# Side-chain swaps in a nanobody against a YbjN domain-containing protein

## The starting interface

The starting design is a nanobody (VHH) modelled against a YbjN domain-containing protein from Sphingomonadaceae, with its CDR3 loop lying on a set of target strands and their adjoining loops.

Target sequence: MKKRYFLLGLGLALGTLASSVQAKDDKPCGANMVCASDPNTIVAALQKAGYKAKLGKDGVGDPEIDSAASGYSFSIYFYDCVEHKQCAAIQFYVSFEADPQNTEAFANKWNTDKRFLRARVNDKKELVFDHDVSTIGGLNQTNFADLLEWMASALNDVRAYLNPKK

Starting nanobody: QVQLQESGGGLVQAGGSLRLSCAASGRISPNYLMGWFRQAPGTEREFVAAIDWSTGNKYYADSVKGRFTISIDKAKNTVYLQMNSLKPEDTAVYYCAAFENKHDVSSANYWGQGTQVTVSS

Predicted complex (target, then binder):
């Protein structure tokens, strides 16, 4: 008769563990801001700046945008998402197929000489360039447009780096 | 170099539970995801769940959300898949995988050999 109330405590403890997942960016994207938490704001800002933007999903179901600059296709990947939404960061990403020139020393010389894009050789011997941006608090339109100019400039540098002697 | 070894598969009745383990040998880079895929006879391999090794961020296929839980133990270099409320359609070979980026999961860098899960009605 006196042992029935101890079962109550077990049920309550299990129910509270499901609420521990918290979005890093839990506020609405501000008016006219550019936010990873609202991928359509990034699509619109790309298009306003004169870049194509195709919104899709990556391999795990998070948002992804395909774009192009300086004669190269590139992707914008979304990070720090909760259930594929409320993403807090983006990554500019471009890769080049496997080539004998794709060595760690080759990538490290880029990282020594250049800013914005970091270079690495992945396990498939592809040369990868990327740059992460937090959008916590939102980026204004001028800031985002300038990031796109940096990306376009960096891609011109990538072309020269991959094709030395003009 | 990473080698992956699955365990914990078996036969279970519908509504039952299983816990899969995947032990990794070698260093797991902080930029990797660890995950689970499954393949039933005559179907394509499908994504089940993944976890970002460094941040602990978790990803689930819609078909398993709320029933399956992925977790890691970095000290044991191991990823787990707790499978609850199992259904006959969960019957498949389950593969552990390590992959460098989440945007193309079909290009995993390392695969385990697979473990059979069979859910009887």
């Amino acid at each position: 008769m006196k042992k029935r109330y101890f079962l109550l405590g077990l049920g309550l403890a299990l129910g509270t563990l499901a609420s521990s997942v918290q979005a890093k960016d839990d506020k609405p994207c501000g008016a006219n801001m550019v936010c990873a938490s609202d991928p359509n704001t990034i699509v619109a800002a790309l298009q306003k700046a004169g870049y194509k933007a195709k919104l899709g999903k990556d391999g795990v179901g998070d948002p992804e945008i395909d774009s192009a600059a300086s004669g190269y296709s590139f992707s914008i990947y979304f990070y720090d998402c909760v259930e594929h939404k409320q993403c807090a960061a983006i990554q500019f990403y471009v890769s080049f197929e496997a080539d004998p020139q794709n060595t760690e020393a080759f990538a490290n010389k880029w990282n020594t000489d250049k800013r914005f894009l970091r270079a690495r050789v992945n396990d498939k011997k592809e040369l990868v360039f990327d740059h992460d941006v937090s959008t916590i608090g939102g980026l204004n339109q001028t800031n985002f447009a300038d990031l796109l100019e940096w990306m376009a400039s960096a891609l011109n540098d990538v072309r020269a780096y991959l094709n030395p002697k003009k | 170099q990473v080698q992956l070894q699955e365990s914990g598969g078996g036969l279970v009745q519908a509504g039952g539970s299983l816990r899969l383990s995947c032990a990794a040998s070698g260093r797991i880079s902080p930029n990797y995801l660890m995950g689970w895929f499954r393949q039933a006879p005559g179907t394509e391999r499908e994504f089940v769940a993944a976890i970002d090794w460094s941040t602990g961020n978790k990803y689930y296929a819609d078909s398993v959300k709320g029933r399956f839980t992925i977790s890691i133990d970095k000290a044991k270099n191991t990823v787990y898949l707790q499978m609850n409320s199992l259904k006959p359609e969960d019957t498949a070979v389950y593969y552990c995988a390590a992959f460098e980026n989440k945007h193309d999961v079909s290009s995993a860098n390392y695969w385990g050999q697979g473990t059979q899960v069979t859910v009887s009605s």

The structures and all effects on binding are a prediction model's estimates, presumably sensible but not measured. Residues are numbered sequentially along each chain, not by an antibody scheme, and belong to the nanobody unless marked as the target's.

In CDR3, K102 forms salt bridges with target D58 and D62, lies against target V60 and Y79, and hydrogen bonds to the backbone of target F78. H103 rests on target Y77 and Y93. Both residues make backbone hydrogen bonds with the target's G59–V60 loop, which V105, Y59 of CDR2 and framework F47 also touch. At the target's N122–K124 segment, Y32 and Y110 hydrogen bond to target D123, the S107 backbone bonds to target K124, and E100 sits against target N122.

Each design is compared with its parent, the best design up to that point.

## CDR3 and the flanking CDR1 and CDR2 loops

V105P is predicted to be tolerated, with no clear change. Proline lies against target G59 as valine does, although K102 loses its backbone hydrogen bond to that glycine. The more constrained residue offers no evident benefit, and the starting design remains the parent.

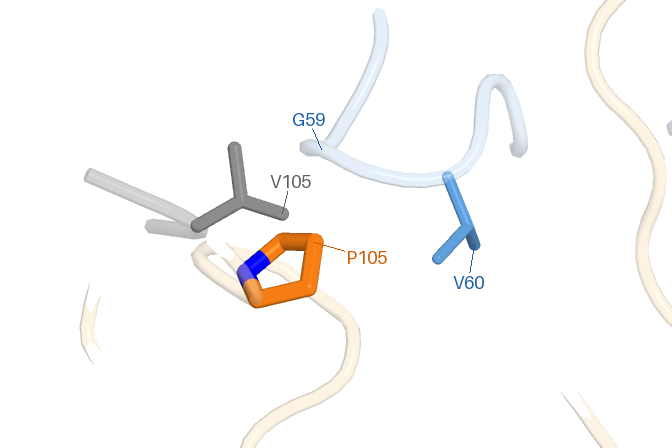
V105P beside target G59 and V60, with the old side chain in gray, the new one in orange and target residues in blue. Dashes in these pictures mark polar contacts in a single prediction; the discussion ignores those that don't recur across predictions.

N31S/N57R is predicted to be advantageous. Position 31 in CDR1 has no lasting target contact with either side chain. In CDR2, N57 only grazes target D80, whereas the longer arginine lies against that acidic residue and hydrogen bonds to the backbone of target C81. E100 also gains a hydrogen bond to target N122. The arginine's reach may contribute, but the swaps are not tested separately. Both pass into the new parent.

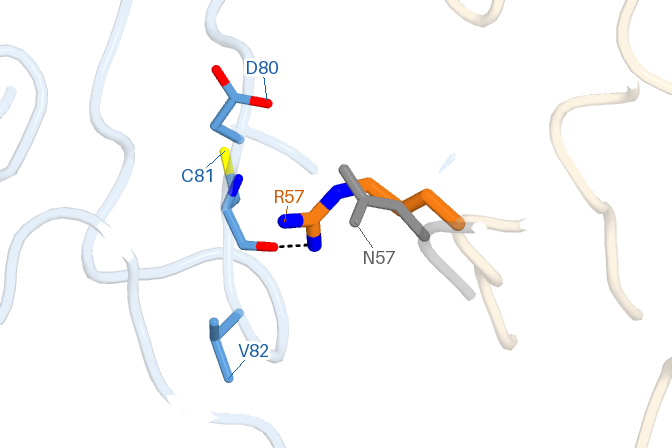
N57R with target D80, C81 and V82.

For K102H/H103V, the predicted effect is severely damaging. The nanobody can no longer be placed reliably, so only the parent's contacts offer an explanation. Histidine is shorter than lysine and mostly uncharged, making it an unlikely partner for target D58 and D62. Valine lacks the ring that H103 sets against target Y77 and Y93, and cannot supply its hydrogen bond to target Y79. Either loss could be responsible, and the parent stands.

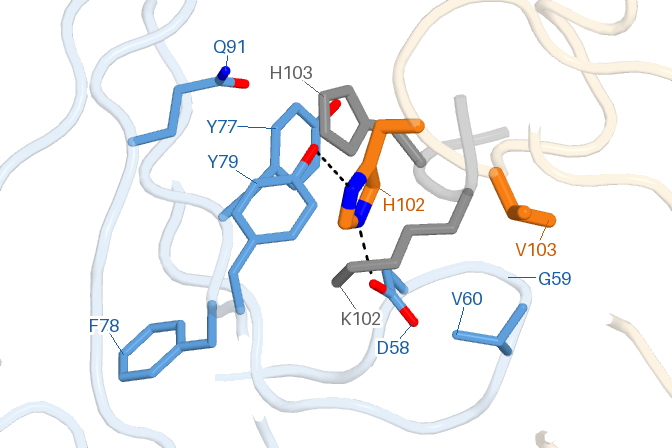
K102H/H103V among target D58, G59, V60, Y77 and Y79.

R57G/H103Q is also predicted to be strongly damaging, and yields no dependable arrangement of the complex. Glycine removes the side chain that reaches target D80 and C81 and makes the CDR2 backbone more flexible. Glutamine can still form hydrogen bonds, but offers no aromatic ring to the target's tyrosines. Polarity alone may therefore be insufficient at position 103, though the accompanying glycine leaves this open. Neither swap is kept.

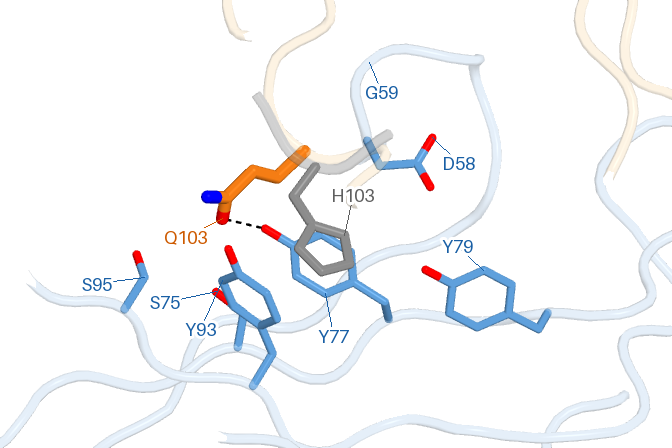
H103Q with target G59, Y77, Y79 and Y93.

## CDR3 along target R120 to K124

R57T/N109L is predicted to be highly advantageous. Threonine gives up the arginine's contacts with target D80 and C81, so these appear dispensable. At position 109, asparagine only brushes target D123 and K124, while leucine settles against the lysine, whose long hydrocarbon stem can suit a nonpolar neighbour. The backbone hydrogen bond to target K124 shifts from S107 to A108, and Y110 now presses on target D123. A closer fit along this loop plausibly explains the gain, although a contribution from T57 cannot be excluded. This design becomes the parent.

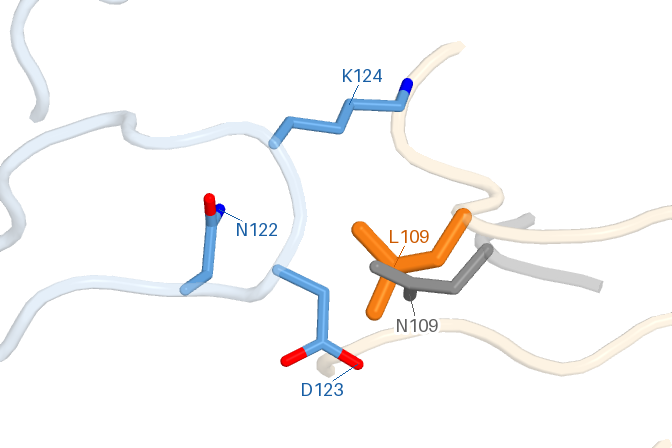
N109L beside target N122, D123 and K124.

The prediction for E100F/S106D is severely damaging, with no reliable placement on the target. In the parent, E100 forms a salt bridge with target R120 and a hydrogen bond to target N122, while S106 has no stable contact. Phenylalanine would put a bulky ring in this polar site and could make neither bond. That is a likely cause, but the new charge at position 106 could also disturb CDR3. The pair is discarded.

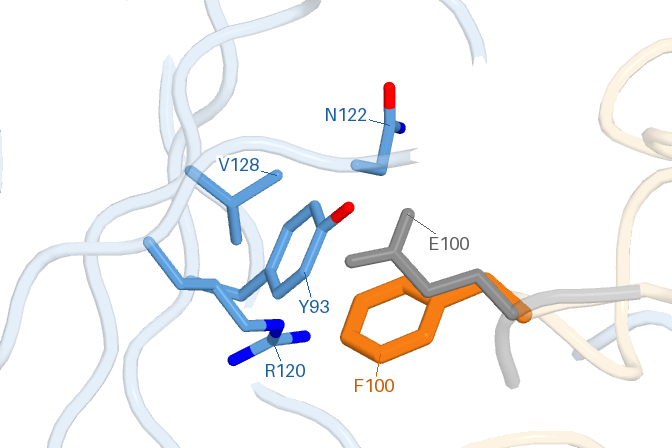
E100F laid onto the parent's pose, near target Y93, R120, N122 and V128.

N101D/D104N, which moves a negative charge along CDR3, is predicted to be damaging. N101 lightly touches target Y79, Y93 and R120, and aspartate there gains a salt bridge to the arginine, against which E100 now also rests. Position 104 loses its faint contact with target G59. These contacts do not explain the decline, but they show that an added salt bridge need not improve a design. The parent is retained.

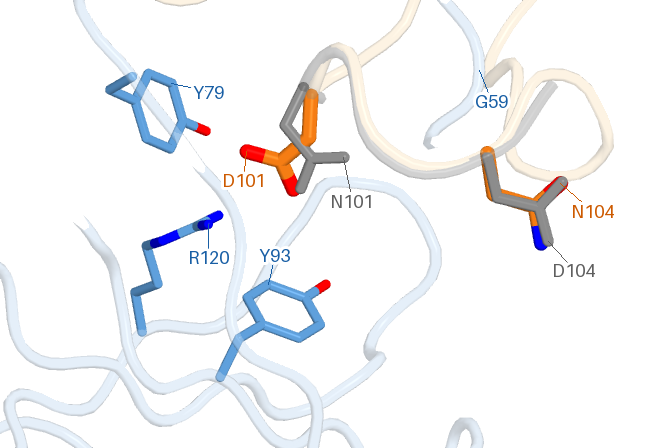
N101D/D104N with target G59, Y79, Y93 and R120.

D52S/S107G is likewise predicted to be damaging and is not carried forward. Position 52 in CDR2 makes no persistent target contact before or after, and position 107 stays marginally in touch with target K124. Elsewhere, H103 loses its hydrogen bond to target Y79 and the Y60 backbone gains one to target H84. The cost may be indirect, through altered loop shape or flexibility.

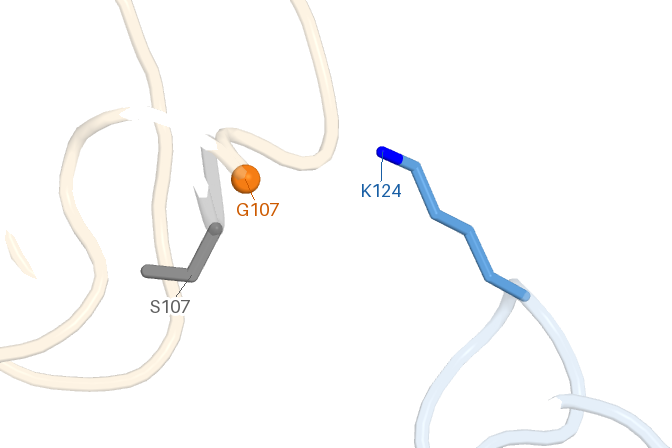
S107G next to target K124.

S107G/L109D is predicted to be strongly damaging. Although aspartate is opposite in charge to target K124, it only skims the lysine that leucine fits against. The backbone hydrogen bond to that lysine moves from A108 back to position 107, and Y110 no longer presses on target D123. A new contact between H103 and target D58 evidently does not compensate. Nonpolar contact may matter more than charge pairing at position 109, though the glycine could share the blame. The parent is unchanged.

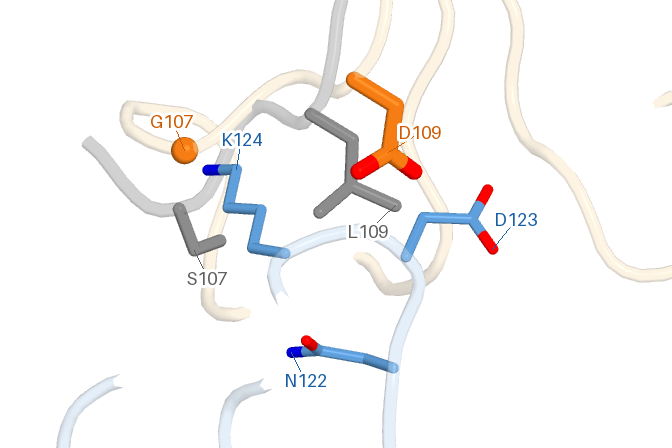
S107G/L109D beside target N122, D123 and K124.

## CDR3 at the target's aspartates and tyrosines

With K102Y/H103V, the predicted outcome is severely damaging, and no trustworthy model of the complex emerges. Tyrosine is large but has no positive charge for target D58 and D62. Valine again removes the H103 ring, which in this parent hydrogen bonds to target Y79 and Q91 as well as resting on target Y77 and Y93. The result suggests that the site needs the charge, the ring or both, and the parent keeps K102 and H103.

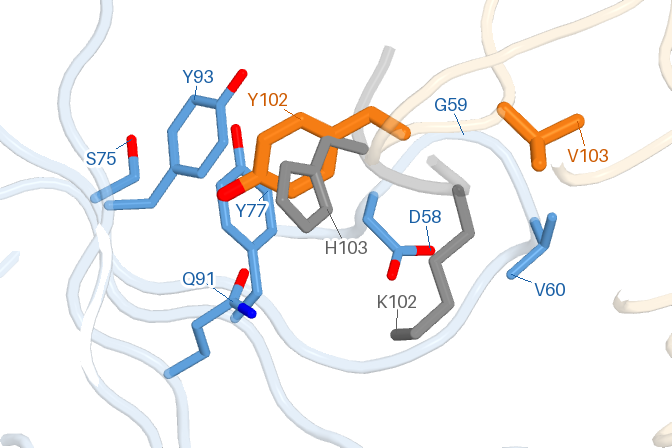
K102Y/H103V laid onto the parent's pose, among target D58, G59, V60, Y77, Q91 and Y93.

## The target's D123–K124 and G59–V60 loops

S107G/A108F is predicted to be highly damaging. In the parent, A108 engages target K124 through its backbone. Phenylalanine loses that hydrogen bond and makes only glancing contact, while G107 has no lasting contact and Y110 ceases to lie against target D123. The large ring may keep this stretch of CDR3 from seating properly. However, every design containing S107G fares worse than its parent, so the glycine may carry its own cost. Both swaps are dropped.

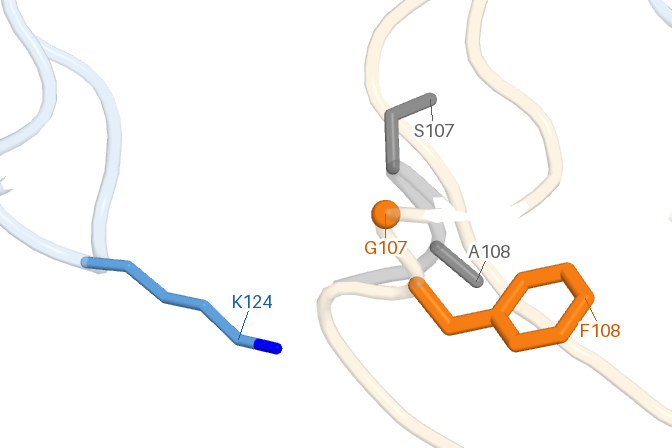
S107G/A108F near target K124.

S31N/L109N restores two starting residues and is predicted to be damaging. Position 31 remains out of steady contact, while asparagine at 109 again only brushes target D123 and K124. The hydrogen bonds from the A108 backbone to target K124 and from Y110 to target D123 disappear. These losses support a role for leucine in seating the loop, without strictly separating it from position 31. S31 and L109 stay in the parent.

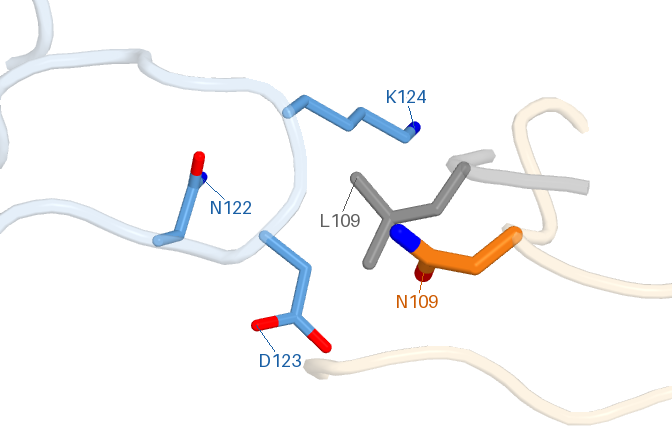
L109N with target N122, D123 and K124.

On its own, Y59I is predicted to be damaging. Both side chains at this CDR2 position lie against target V60, and with isoleucine the Y60 backbone gains a hydrogen bond to target H84. The contacts give no clear reason for the decline, although the flat tyrosine ring may cover the valine better than a branched side chain does. Y59 is kept.

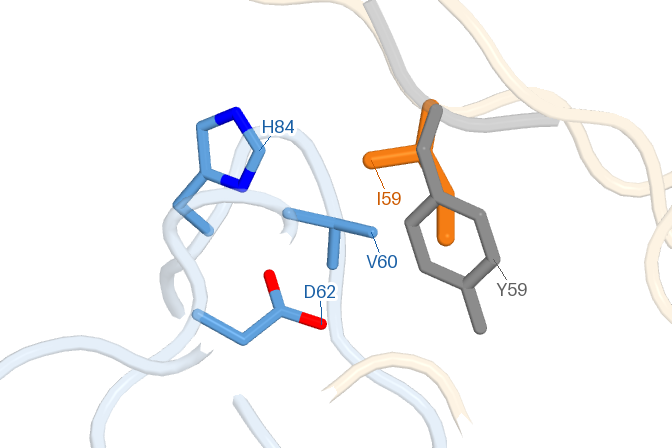
Y59I with target V60, D62 and H84.

Y110K is predicted to be tolerated, leaving the design about level with its parent. Tyrosine lies against target D123 and hydrogen bonds to it, whereas lysine finds no stable contact despite its complementary charge. The A108 backbone bond to target K124 is lost too. These contacts thus seem dispensable here, which cautions against blaming earlier declines on their loss alone. The parent retains Y110.

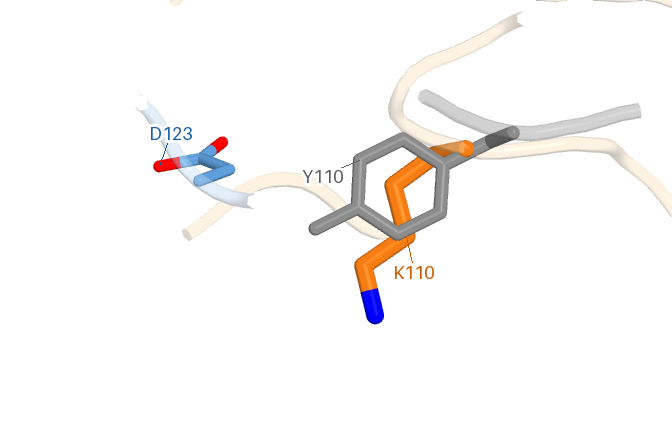
Y110K beside target D123.

For N101D/Y110L, the predicted effect is damaging. D101 again forms a salt bridge with target R120, and leucine gives up the tyrosine's contacts with target D123. Hydrogen bonds from E100 to target N122 and from H103 to target Y79 are also lost. Since Y110K sheds the same tyrosine contacts without clear cost, suspicion falls on N101D, which may unsettle the polar network around E100. Neither swap is isolated, however, and neither is adopted.

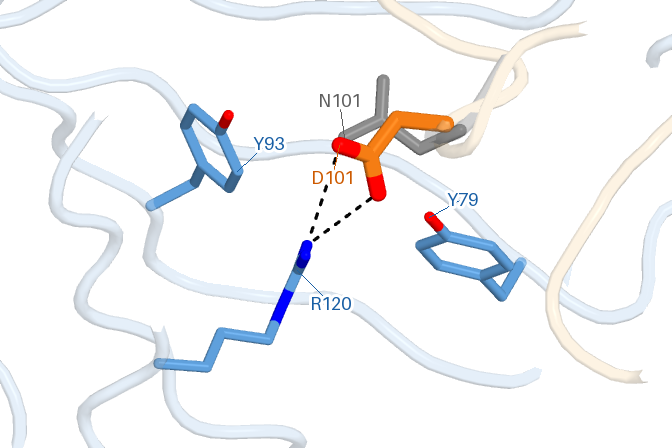
N101D near target Y79, Y93 and R120.

V105I is predicted to be advantageous and gives the new parent. Isoleucine lies against target G59 just as valine does, so the contact pattern does not explain the gain. Glycine leaves the target backbone exposed, and one extra carbon may cover it more fully. That reading also fits the neutral result for proline, which is no larger than valine.

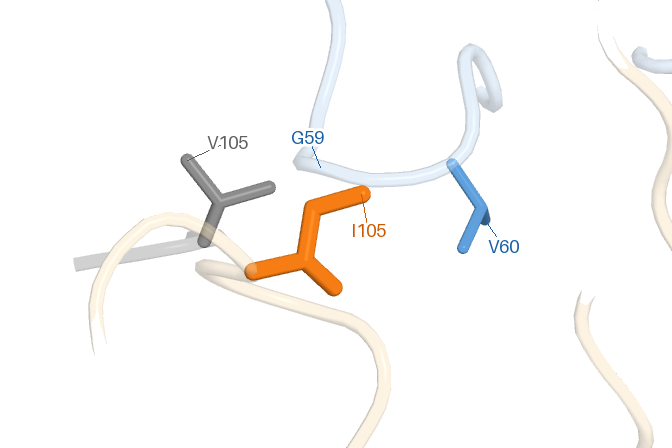
V105I beside target G59 and V60.

S107L is predicted to be damaging. In the current parent, the serine side chain hydrogen bonds to target K124, whereas leucine bonds to it only through the backbone. A small side chain with a hydroxyl appears to suit this position, consistent with the poorer designs that carry glycine there. S107 is retained.

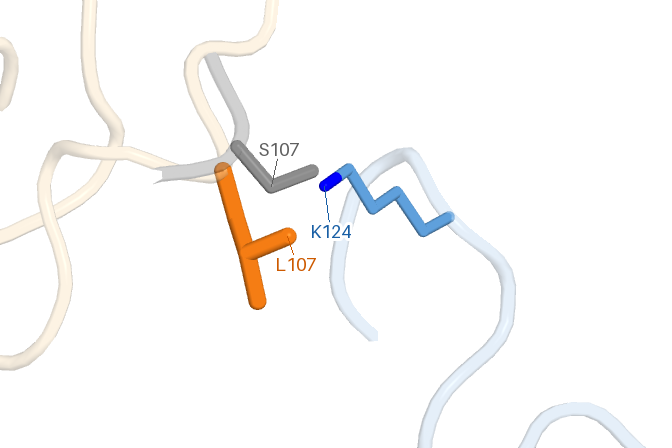
S107L next to target K124.

## The interface as a whole

The best design is N31S/N57T/V105I/N109L, a combination predicted to be highly advantageous relative to the start. Its interface is modelled with moderate confidence.

Final nanobody: QVQLQESGGGLVQAGGSLRLSCAASGRISPSYLMGWFRQAPGTEREFVAAIDWSTGTKYYADSVKGRFTISIDKAKNTVYLQMNSLKPEDTAVYYCAAFENKHDISSALYWGQGTQVTVSS

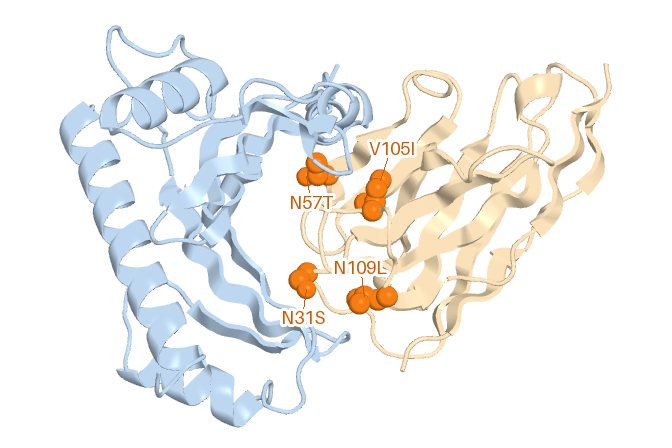
The final complex, with the target in pale blue, the nanobody in pale orange and the side chains that differ from the start as orange spheres.

The predictions favor a binder that keeps a polar core in CDR3: positive K102 for target D58 and D62, the hydrogen-bonding ring of H103 for target Y77, Y79, Q91 and Y93, and acidic E100 for target R120 and N122. The evidence for each comes from modelled contacts and paired swaps, so their individual weights are uncertain.

Around that core, the predictions favor isoleucine at 105 against target G59, tyrosine at 59 against target V60, and both nonpolar L109 and small, polar S107 at target K124. Y32 and Y110 hydrogen bond to target D123, and framework K65 forms a salt bridge with target E83. Of these three, only Y110 is varied, and it tolerates lysine. Positions 31 and 57 appear to need no direct contact.

The predictions argue against replacing the core residues, and against designs carrying aspartate at 101 or 109, glycine or leucine at 107, or a bulky ring at 108. At the edges of this site, they favor a close side-chain fit over simply adding a charge opposite to the target's.